# Fitting a minibinder to the aromatic face of a Cks protein

A tyrosine sits on a loop at the edge of a small beta sheet, with more tyrosines, histidines and hydrophobic side chains spread out beside it. This patch belongs to the cyclin-dependent kinases regulatory subunit, or Cks, the target of an 86-residue minibinder. All structures and outcomes here are predictions from a model, not measurements, and real binding may differ.

Target sequence: MSADQIQYSEKYFDAVYEYRHVILPAELTKLVPKSHLMTETEWRNLGVQQSPGWVHYMMHAPEPHVILFRRPRTDLPDPASTTSAAASGTSNNPDASKITNNVSVQG

Starting binder: SIYDNLYQILETFRKEGLEEAREIFYRYVQRLKNAKSEEEFERILDEARKELREVLKKKYGDGFAIITHVDEKGRVIHIFLSLYKQ

Co-folded model of the target and the binder:
């Protein structure tokens, strides 16, 4: 119920990492720890559903309902070849089955 | 680039018909382009976020976020506007 109100951004990139942010509804935001970054188990328990490897790596203090994730790029082995790929608009990732991010590390 | 993110925000304002926010943010983008230091850039960007929050609260209440990712030195490397009115 509340989990289907979670909004997932598209991925965006720098030379080394890929990033995503997630927007939590108010009731889930109250459950976000204020003193530590969440482990994978913790953010899955909130209802965030995404492939393994994403790390809650930074607090977004101005808007605590925003959870910032990153992981090493999964789309290529040479991070220098990618600069600002498609940062598209907000999307619901209603597709809870999209647990596995597609491209293996081929990259 | 960070500027690609800034222009995407302007486009979001245009698409949503948020002309007041678009004009305000456009002026901030011009100031950001003329910033003489990373410190000034960050200061201007913080000002922009604050003013946009005031404007967007009038229409969206709490249904928006201005998302930033920063590097280890605290410099903004990604910025996005999210509107989530569900």
């Amino acid at each position: 119920m509340s989990a289907d109100q979670i909004q997932y951004s598209e991925k965006y990139f720098d030379a080394v990492y890929e990033y995503r942010h997630v927007i939590l509804p108010a009731e889930l935001t109250k459950l976000v720890p204020k003193s530590h970054l969440m482990t994978e188990t913790e953010w899955r328990n909130l209802g965030v559903q995404q492939s393994p490897g994403w790390v809650h790596y930074m607090m977004h203090a101005p808007e605590p309902h925003v959870i910032l994730f990153r992981r090493p790029r999964t789309d290529l082995p040479d991070p220098a070849s990618t600069t600002s790929a498609a940062a598209s608009g907000t999307s619901n990732n209603p597709d809870a089955s999209k647990i596995t991010n597609n491209v293996s590390v081929q990259g | 680039s960070i500027y690609d993110n800034l222009y995407q925000i302007l486009e979001t304002f245009r698409k949503e018909g948020l002309e007041e926010a678009r004009e305000i943010f456009y002026r901030y983008v011009q100031r950001l382009k003329n910033a003489k230091s990373e410190e000034e850039f960050e200061r201007i960007l913080d000002e922009a976020r604050k003013e946009l929050r005031e404007v967007l609260k009038k229409k969206y209440g709490d249904g928006f976020a201005i998302i930033t990712h920063v590097d280890e030195k605290g410099r903004v490397i990604h910025i996005f506007l999210s509107l989530y009115k569900q």

That tyrosine is the target's Y12. In the starting design, binder H69 hydrogen bonds to it and to target Y57, while binder H78 and F80 rest against it. A binder loop at positions 65 to 67 meets target H21, H60, E63 and V66. Each round makes one or two substitutions in the baseline, the best design so far.

## The loop and the third strand around target H21

Round 1 makes I67T in the binder loop, where isoleucine lies against target H21 and V66. Predicted affinity is far lower, and the baseline stays. The model cannot place the binder with confidence, perhaps because threonine brings a hydroxyl to a spot that suits hydrocarbon.

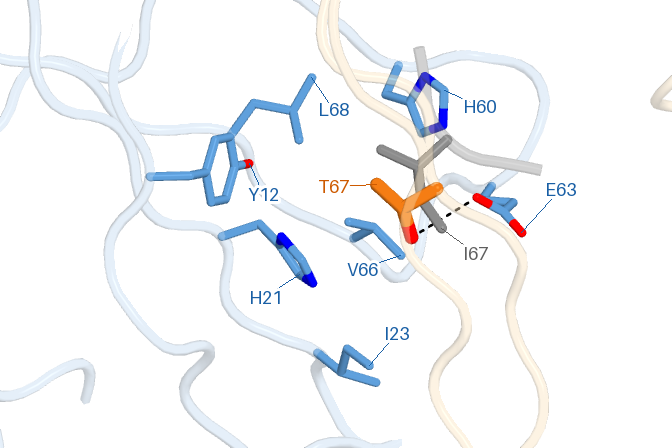
Binder substitution I67T, with the old side chain in gray, the new one in orange and target residues including H21 and V66 in blue. Here and below, any dashes link polar atoms that lie close in one sampled model; only those that persist from model to model count as bonds in the text.

Round 2 repeats I67T and adds Q86V at the binder's terminus, where glutamine has no lasting target contact. Computed binding again falls steeply, with no reliable placement. The terminal valine evidently does not make up for the threonine.

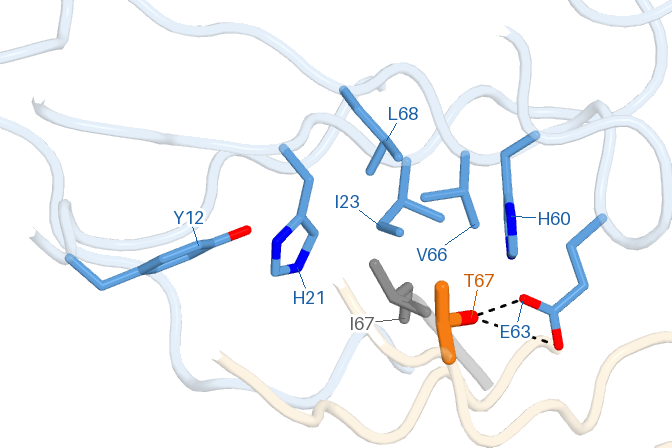
I67T among target residues Y12, H21, H60, V66 and L68.

Round 3 combines T12S, at a position in the binder's first helix with no steady contact, and F80V, which replaces a third-strand ring touching target Y12 and H21. This design is more likely to bind, by the model, and becomes the baseline. V80 keeps only the Y12 contact, the binder shifts, and its I67 now reaches target H60. A smaller residue at 80 may let the sheet settle better, though the two substitutions are not tested separately.

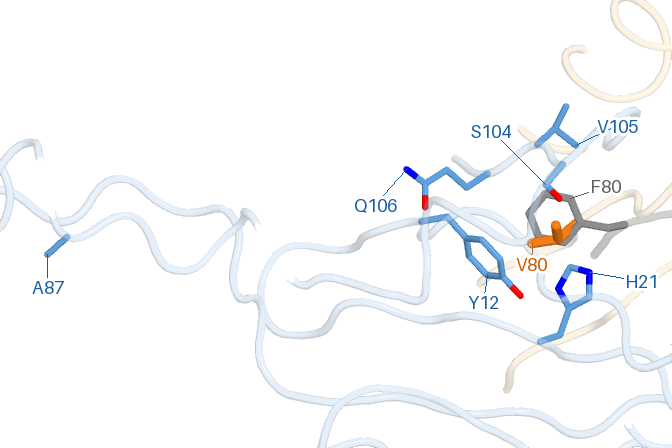
F80V with target Y12 and H21, and S104 to Q106 of the target's tail.

Round 4 tries L83V, shortening a third-strand leucine that touches V103 in the target's tail. Predicted affinity is essentially unchanged, so the baseline keeps leucine. Valine loses the tail contact, and as the binder moves, its Y84 and K85 gain hydrogen bonds to target H65 and Q7 while other contacts with those residues disappear. The gains and losses may simply cancel.

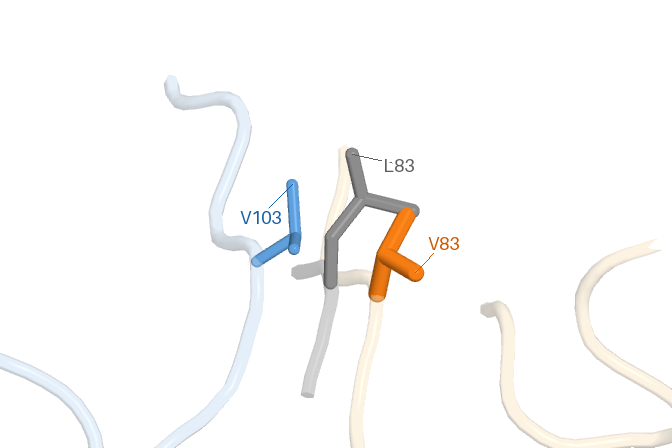
L83V beside target V103.

Round 5 pairs I66K with S82T. Binder I66 hydrogen bonds through its backbone to target H60 and E63, and binder S82 both touches and hydrogen bonds to target H21. The pair is expected to reduce affinity greatly and is dropped. No dependable complex emerges. Threonine's extra methyl could crowd H21, or lysine could unsettle the loop.

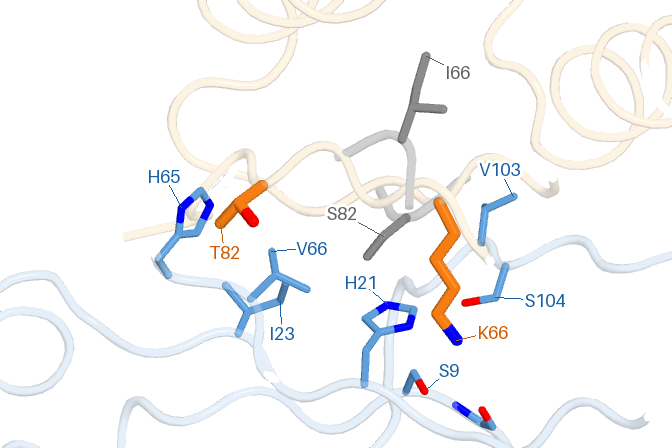
S82T and I66K laid onto the earlier design's pose, near target H21, I23, H65 and V66.

## The helices and the neighboring sheet

Round 6 makes R49D and V80M. R49, on the binder's third helix, leans on target P62 and forms a salt bridge with target E63, while V80 touches target Y12. The variant is far inferior by the score. D49 has no steady partner, and M80 touches target Y12 and S104 as other contacts form with the tail. Replacing a positive charge with a negative one near E63 is a plausible cause, but the longer residue at 80 may contribute.

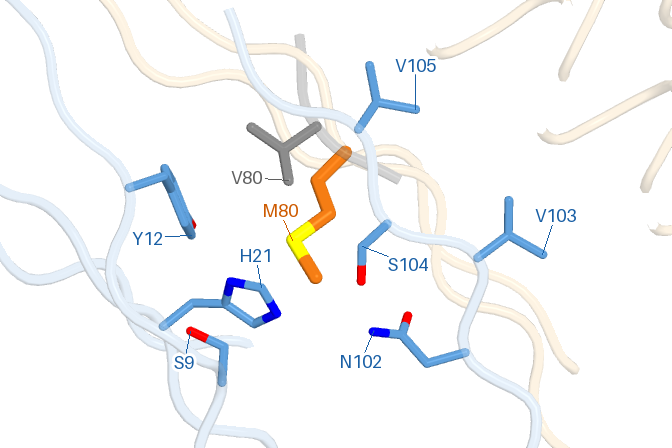
V80M with target Y12, H21 and tail residues including S104.

Round 7 brings Y3F in the binder's first helix and K57E in its third. Neither original residue holds a contact with the target. Computed binding goes up, and both substitutions enter the baseline. The new residues also stay out of the interface, but the pose shifts: binder Y84 and K85 gain hydrogen bonds to target H65 and Q7, while binder R53 loses a salt bridge to target E63. The same hydrogen bonds appear in round 4 with no net benefit, so the contacts do not readily explain this gain.

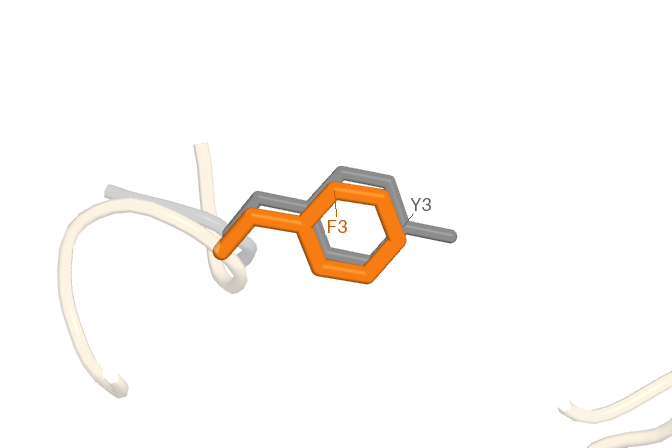
Y3F on the binder, with no target residue close enough to draw.

Round 8 places L81D and L83I on the third strand, whose two leucines only graze target V103 and N101, respectively. The design is much less likely to bind, by the model, and both leucines stay. Its position on the target is uncertain. Aspartate is charged and a poor strand former, so the damage may be to the binder's own fold, although L83I cannot be cleared.

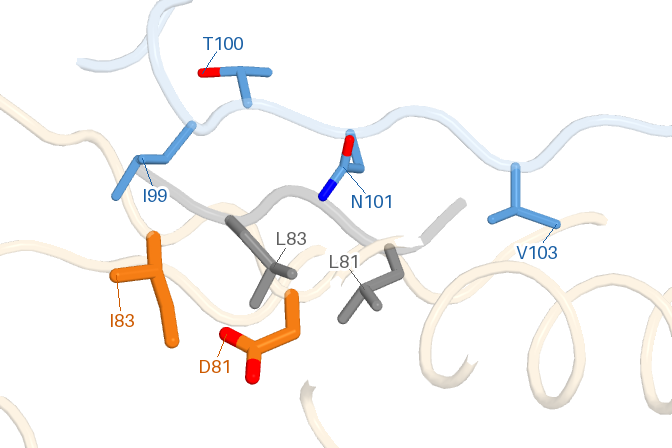
L83I and L81D laid onto the earlier design's pose, beside target I99, T100, N101 and V103.

Round 9 combines R49E and I67R. Binder R49 contacts target P62 and pairs with E63, and I67 now nestles among target H21, H60, V66 and L68. Predicted affinity is far lower, and the model finds no convincing arrangement. Either substitution could be responsible: glutamate may repel E63, and arginine puts a long, charged side chain into a largely nonpolar space.

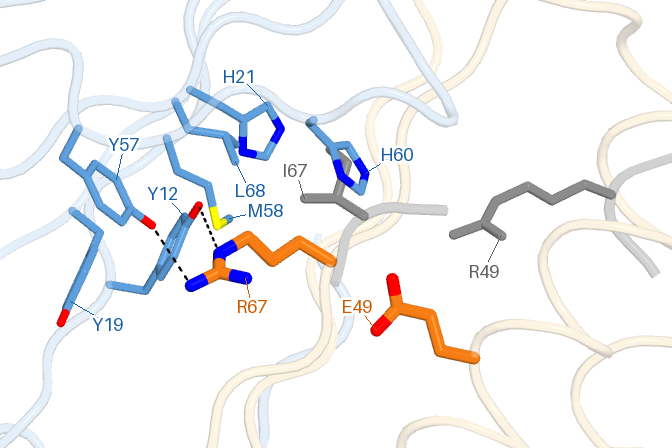
I67R and R49E, with target residues including H21, Y57, M58, H60 and L68.

Round 10 restores two starting residues through F3Y and V80F. Binder F3 has no regular target partner, and V80 touches target Y12. Computed binding goes down sharply, so F3 and V80 remain. F80 reaches target Y12, H21, V105 and Q106, but binder S82 loses its hold on H21, including the hydrogen bond, and I67 leaves target L68. The ring may displace more useful contacts. That fits rounds 3 and 6, though position 80 never changes alone.

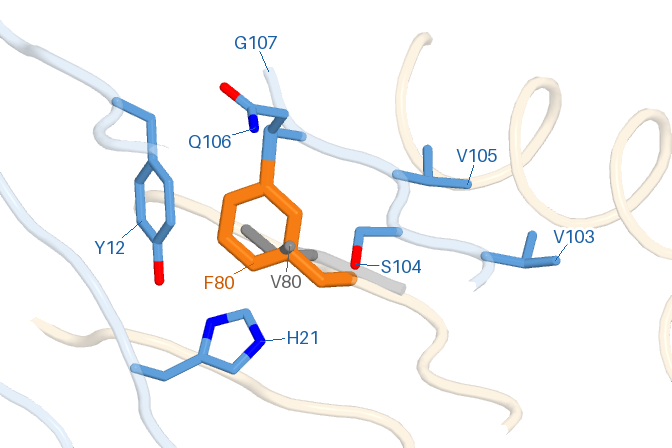
V80F with target Y12, H21, V105 and Q106.

## The center of the site and its rim

Round 11 makes I67V alone, trimming one carbon from the loop residue that touches target H21, H60, V66 and L68. The substitution is expected to enhance affinity and joins the baseline. V67 keeps H21 and V66, while binder I77 and H78 gain contacts with target Y19 and Y12. A compact residue here may let the third strand sit closer. Valine is about the size of threonine, which points to polarity as the problem in round 1.

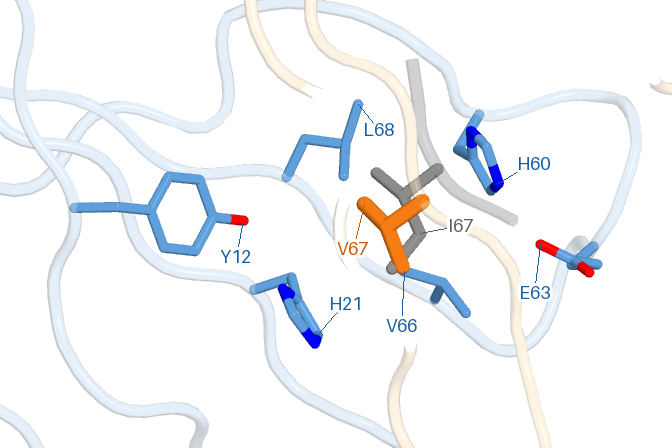
I67V among target H21, H60, V66 and L68.

Round 12 tests R49A with T68M. R49 lies against target P62 and makes the E63 salt bridge, whereas T68, on the binder's second strand, only brushes target M58, H60 and L68. By the score, the result is greatly inferior. The binder shifts, A49 makes no lasting contact, and M68 is as marginal as the threonine. The missing salt bridge is the likeliest explanation, though it is not isolated.

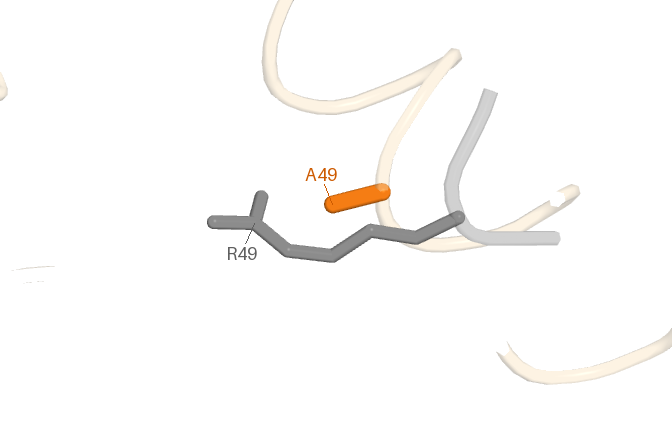
R49A, with the old binder laid onto the new pose and no target residue near enough to draw.

Round 13 makes Y84L and K85D where the third strand ends. In this baseline, Y84 rests on target Q7 and I23, and K85 has no stable contact. Predicted affinity is lower, and the pair is set aside. Leucine still touches Q7 and I23 and D85 finds no partner, while binder H78 loses target F13. Leucine may cover this edge less well than a ring, or the charge reversal may matter.

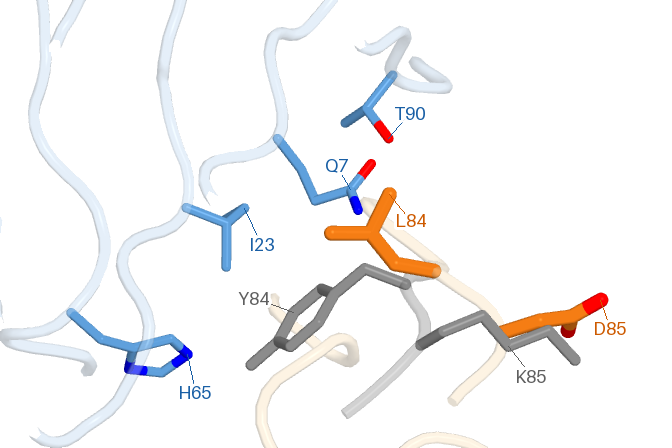
Y84L and K85D with target Q7, I23, H65 and T90.

Round 14 joins D46I, at a third-helix position that skims target P62, with I77F, at a third-strand position resting on target Y19. By the model, binding becomes far less likely. There is no trustworthy structure to interpret, but phenylalanine may be too bulky beside Y19, or the helix may tolerate the loss of its aspartate poorly.

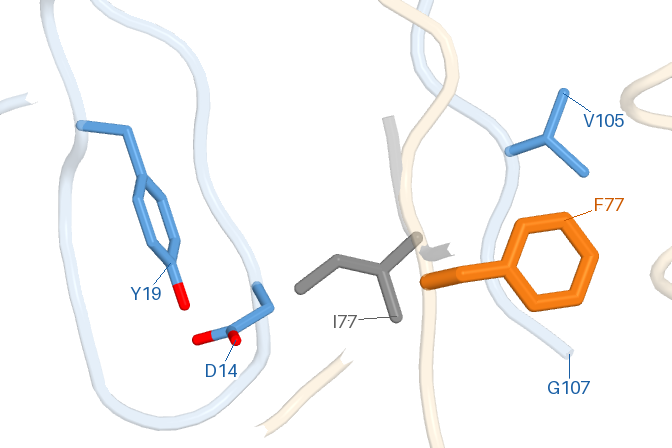
I77F near target D14, Y19, V105 and G107.

## The loop and the second strand

Round 15 makes V67P, where valine touches target H21 and V66. Predicted affinity is higher, and proline is carried forward. It touches the same two residues while the pose shifts, so the contacts alone do not explain the gain. Proline is compact and nonpolar, and its ring restricts the backbone, which may hold the loop in a shape that suits the target.

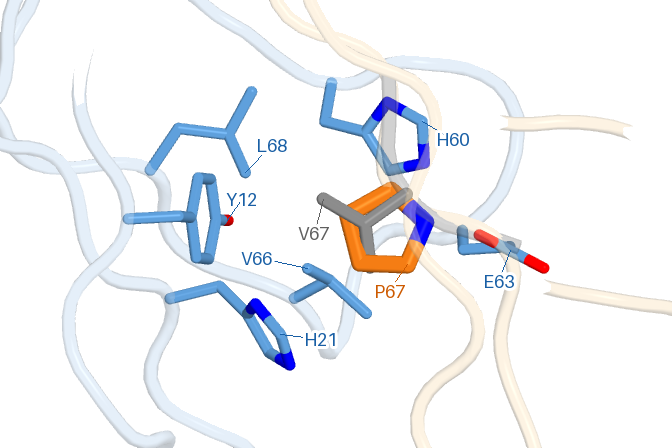
V67P with target H21, V66 and their neighbors H60 and L68.

Round 16 pairs H69F with Y84K. H69, on the binder's second strand, hydrogen bonds to target Y12 and Y57 and also touches Y19 and L68. Binder Y84 now lies on target I23 and hydrogen bonds to H65. Computed binding drops a long way, and the baseline holds. The model cannot settle on a complex. Phenylalanine lacks the ring nitrogens that histidine uses for hydrogen bonding, and lysine lacks tyrosine's flat surface, so both may cost something.

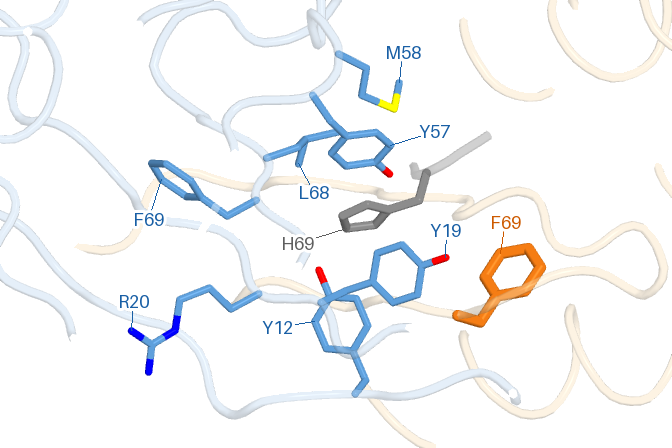
H69F laid onto the earlier design's pose, among target Y12, Y19, Y57 and L68.

Round 17 tries P67I and T68L. P67 contacts target H21 and V66, and T68 lightly touches target M58, H60 and L68. The pair is expected to reduce affinity substantially and is not kept. In a shifted pose, I67 adds target H60 and L68 to its contacts, while the binder's new leucine hardly engages. Rounds 11 and 15 suggest that isoleucine is the poorer fit despite touching more, and extra bulk at 68 may add to the loss.

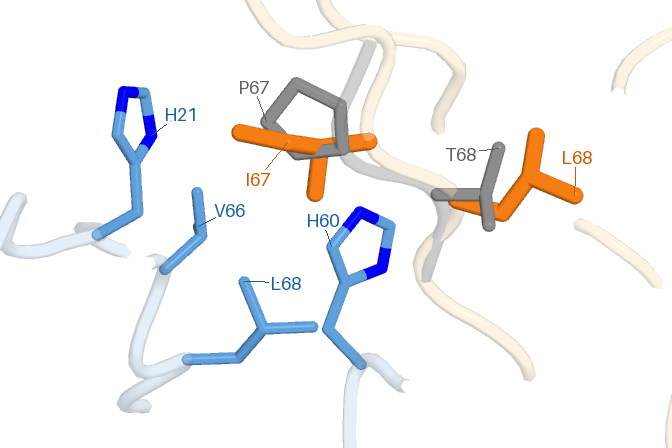
P67I and T68L, with the old binder laid onto the new pose beside target H21, H60, V66 and L68.

## What this target wants from a binder

The best design comes from round 15 and carries Y3F, T12S, K57E, I67P and F80V. It is far superior to the start by the score, and its interface is predicted with confidence.

Final binder: SIFDNLYQILESFRKEGLEEAREIFYRYVQRLKNAKSEEEFERILDEARKELREVLEKKYGDGFAIPTHVDEKGRVIHIVLSLYKQ

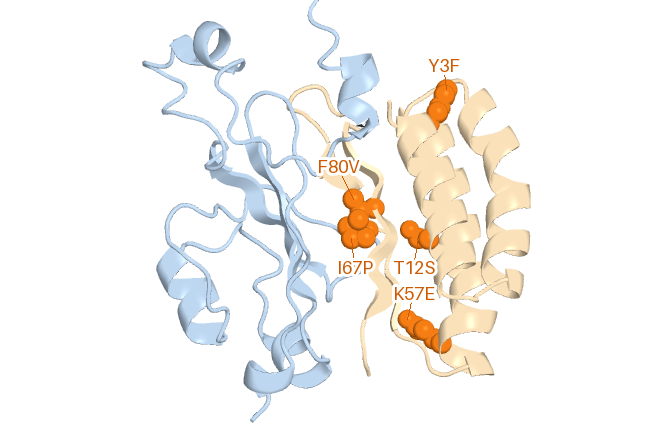
The final complex, with the target in pale blue, the binder in pale orange and side chains that differ from the start as orange spheres.

The predictions favor a binder that covers the target's aromatic patch and hydrogen bonds to its rings. Binder H69 sits at the center, bonded to target Y12 and Y57. Around it, binder V70 meets target M58, I77 and H78 cover target Y19, and S82 bonds to target H21. At the rim, binder R49 and the I66 backbone engage target E63, while Y84 and the K85 backbone hold target I23, H65 and Q7.

The clearest preference is at binder position 67, where single substitutions favor a compact, nonpolar residue against target H21 and V66: proline, then valine, then isoleucine, with threonine far behind. Paired substitutions give weaker evidence for a small hydrophobic residue at 80, arginine at 49, histidine at 69, serine at 82 and tyrosine at 84. The predictions argue against polarity at 67 and, less directly, against added bulk at 68, 77 or 80, an acid at 81, and losing the positive charge that faces target E63. Extra contacts with the target's tail appear in designs with lower predicted affinity, so they are a poor guide to progress.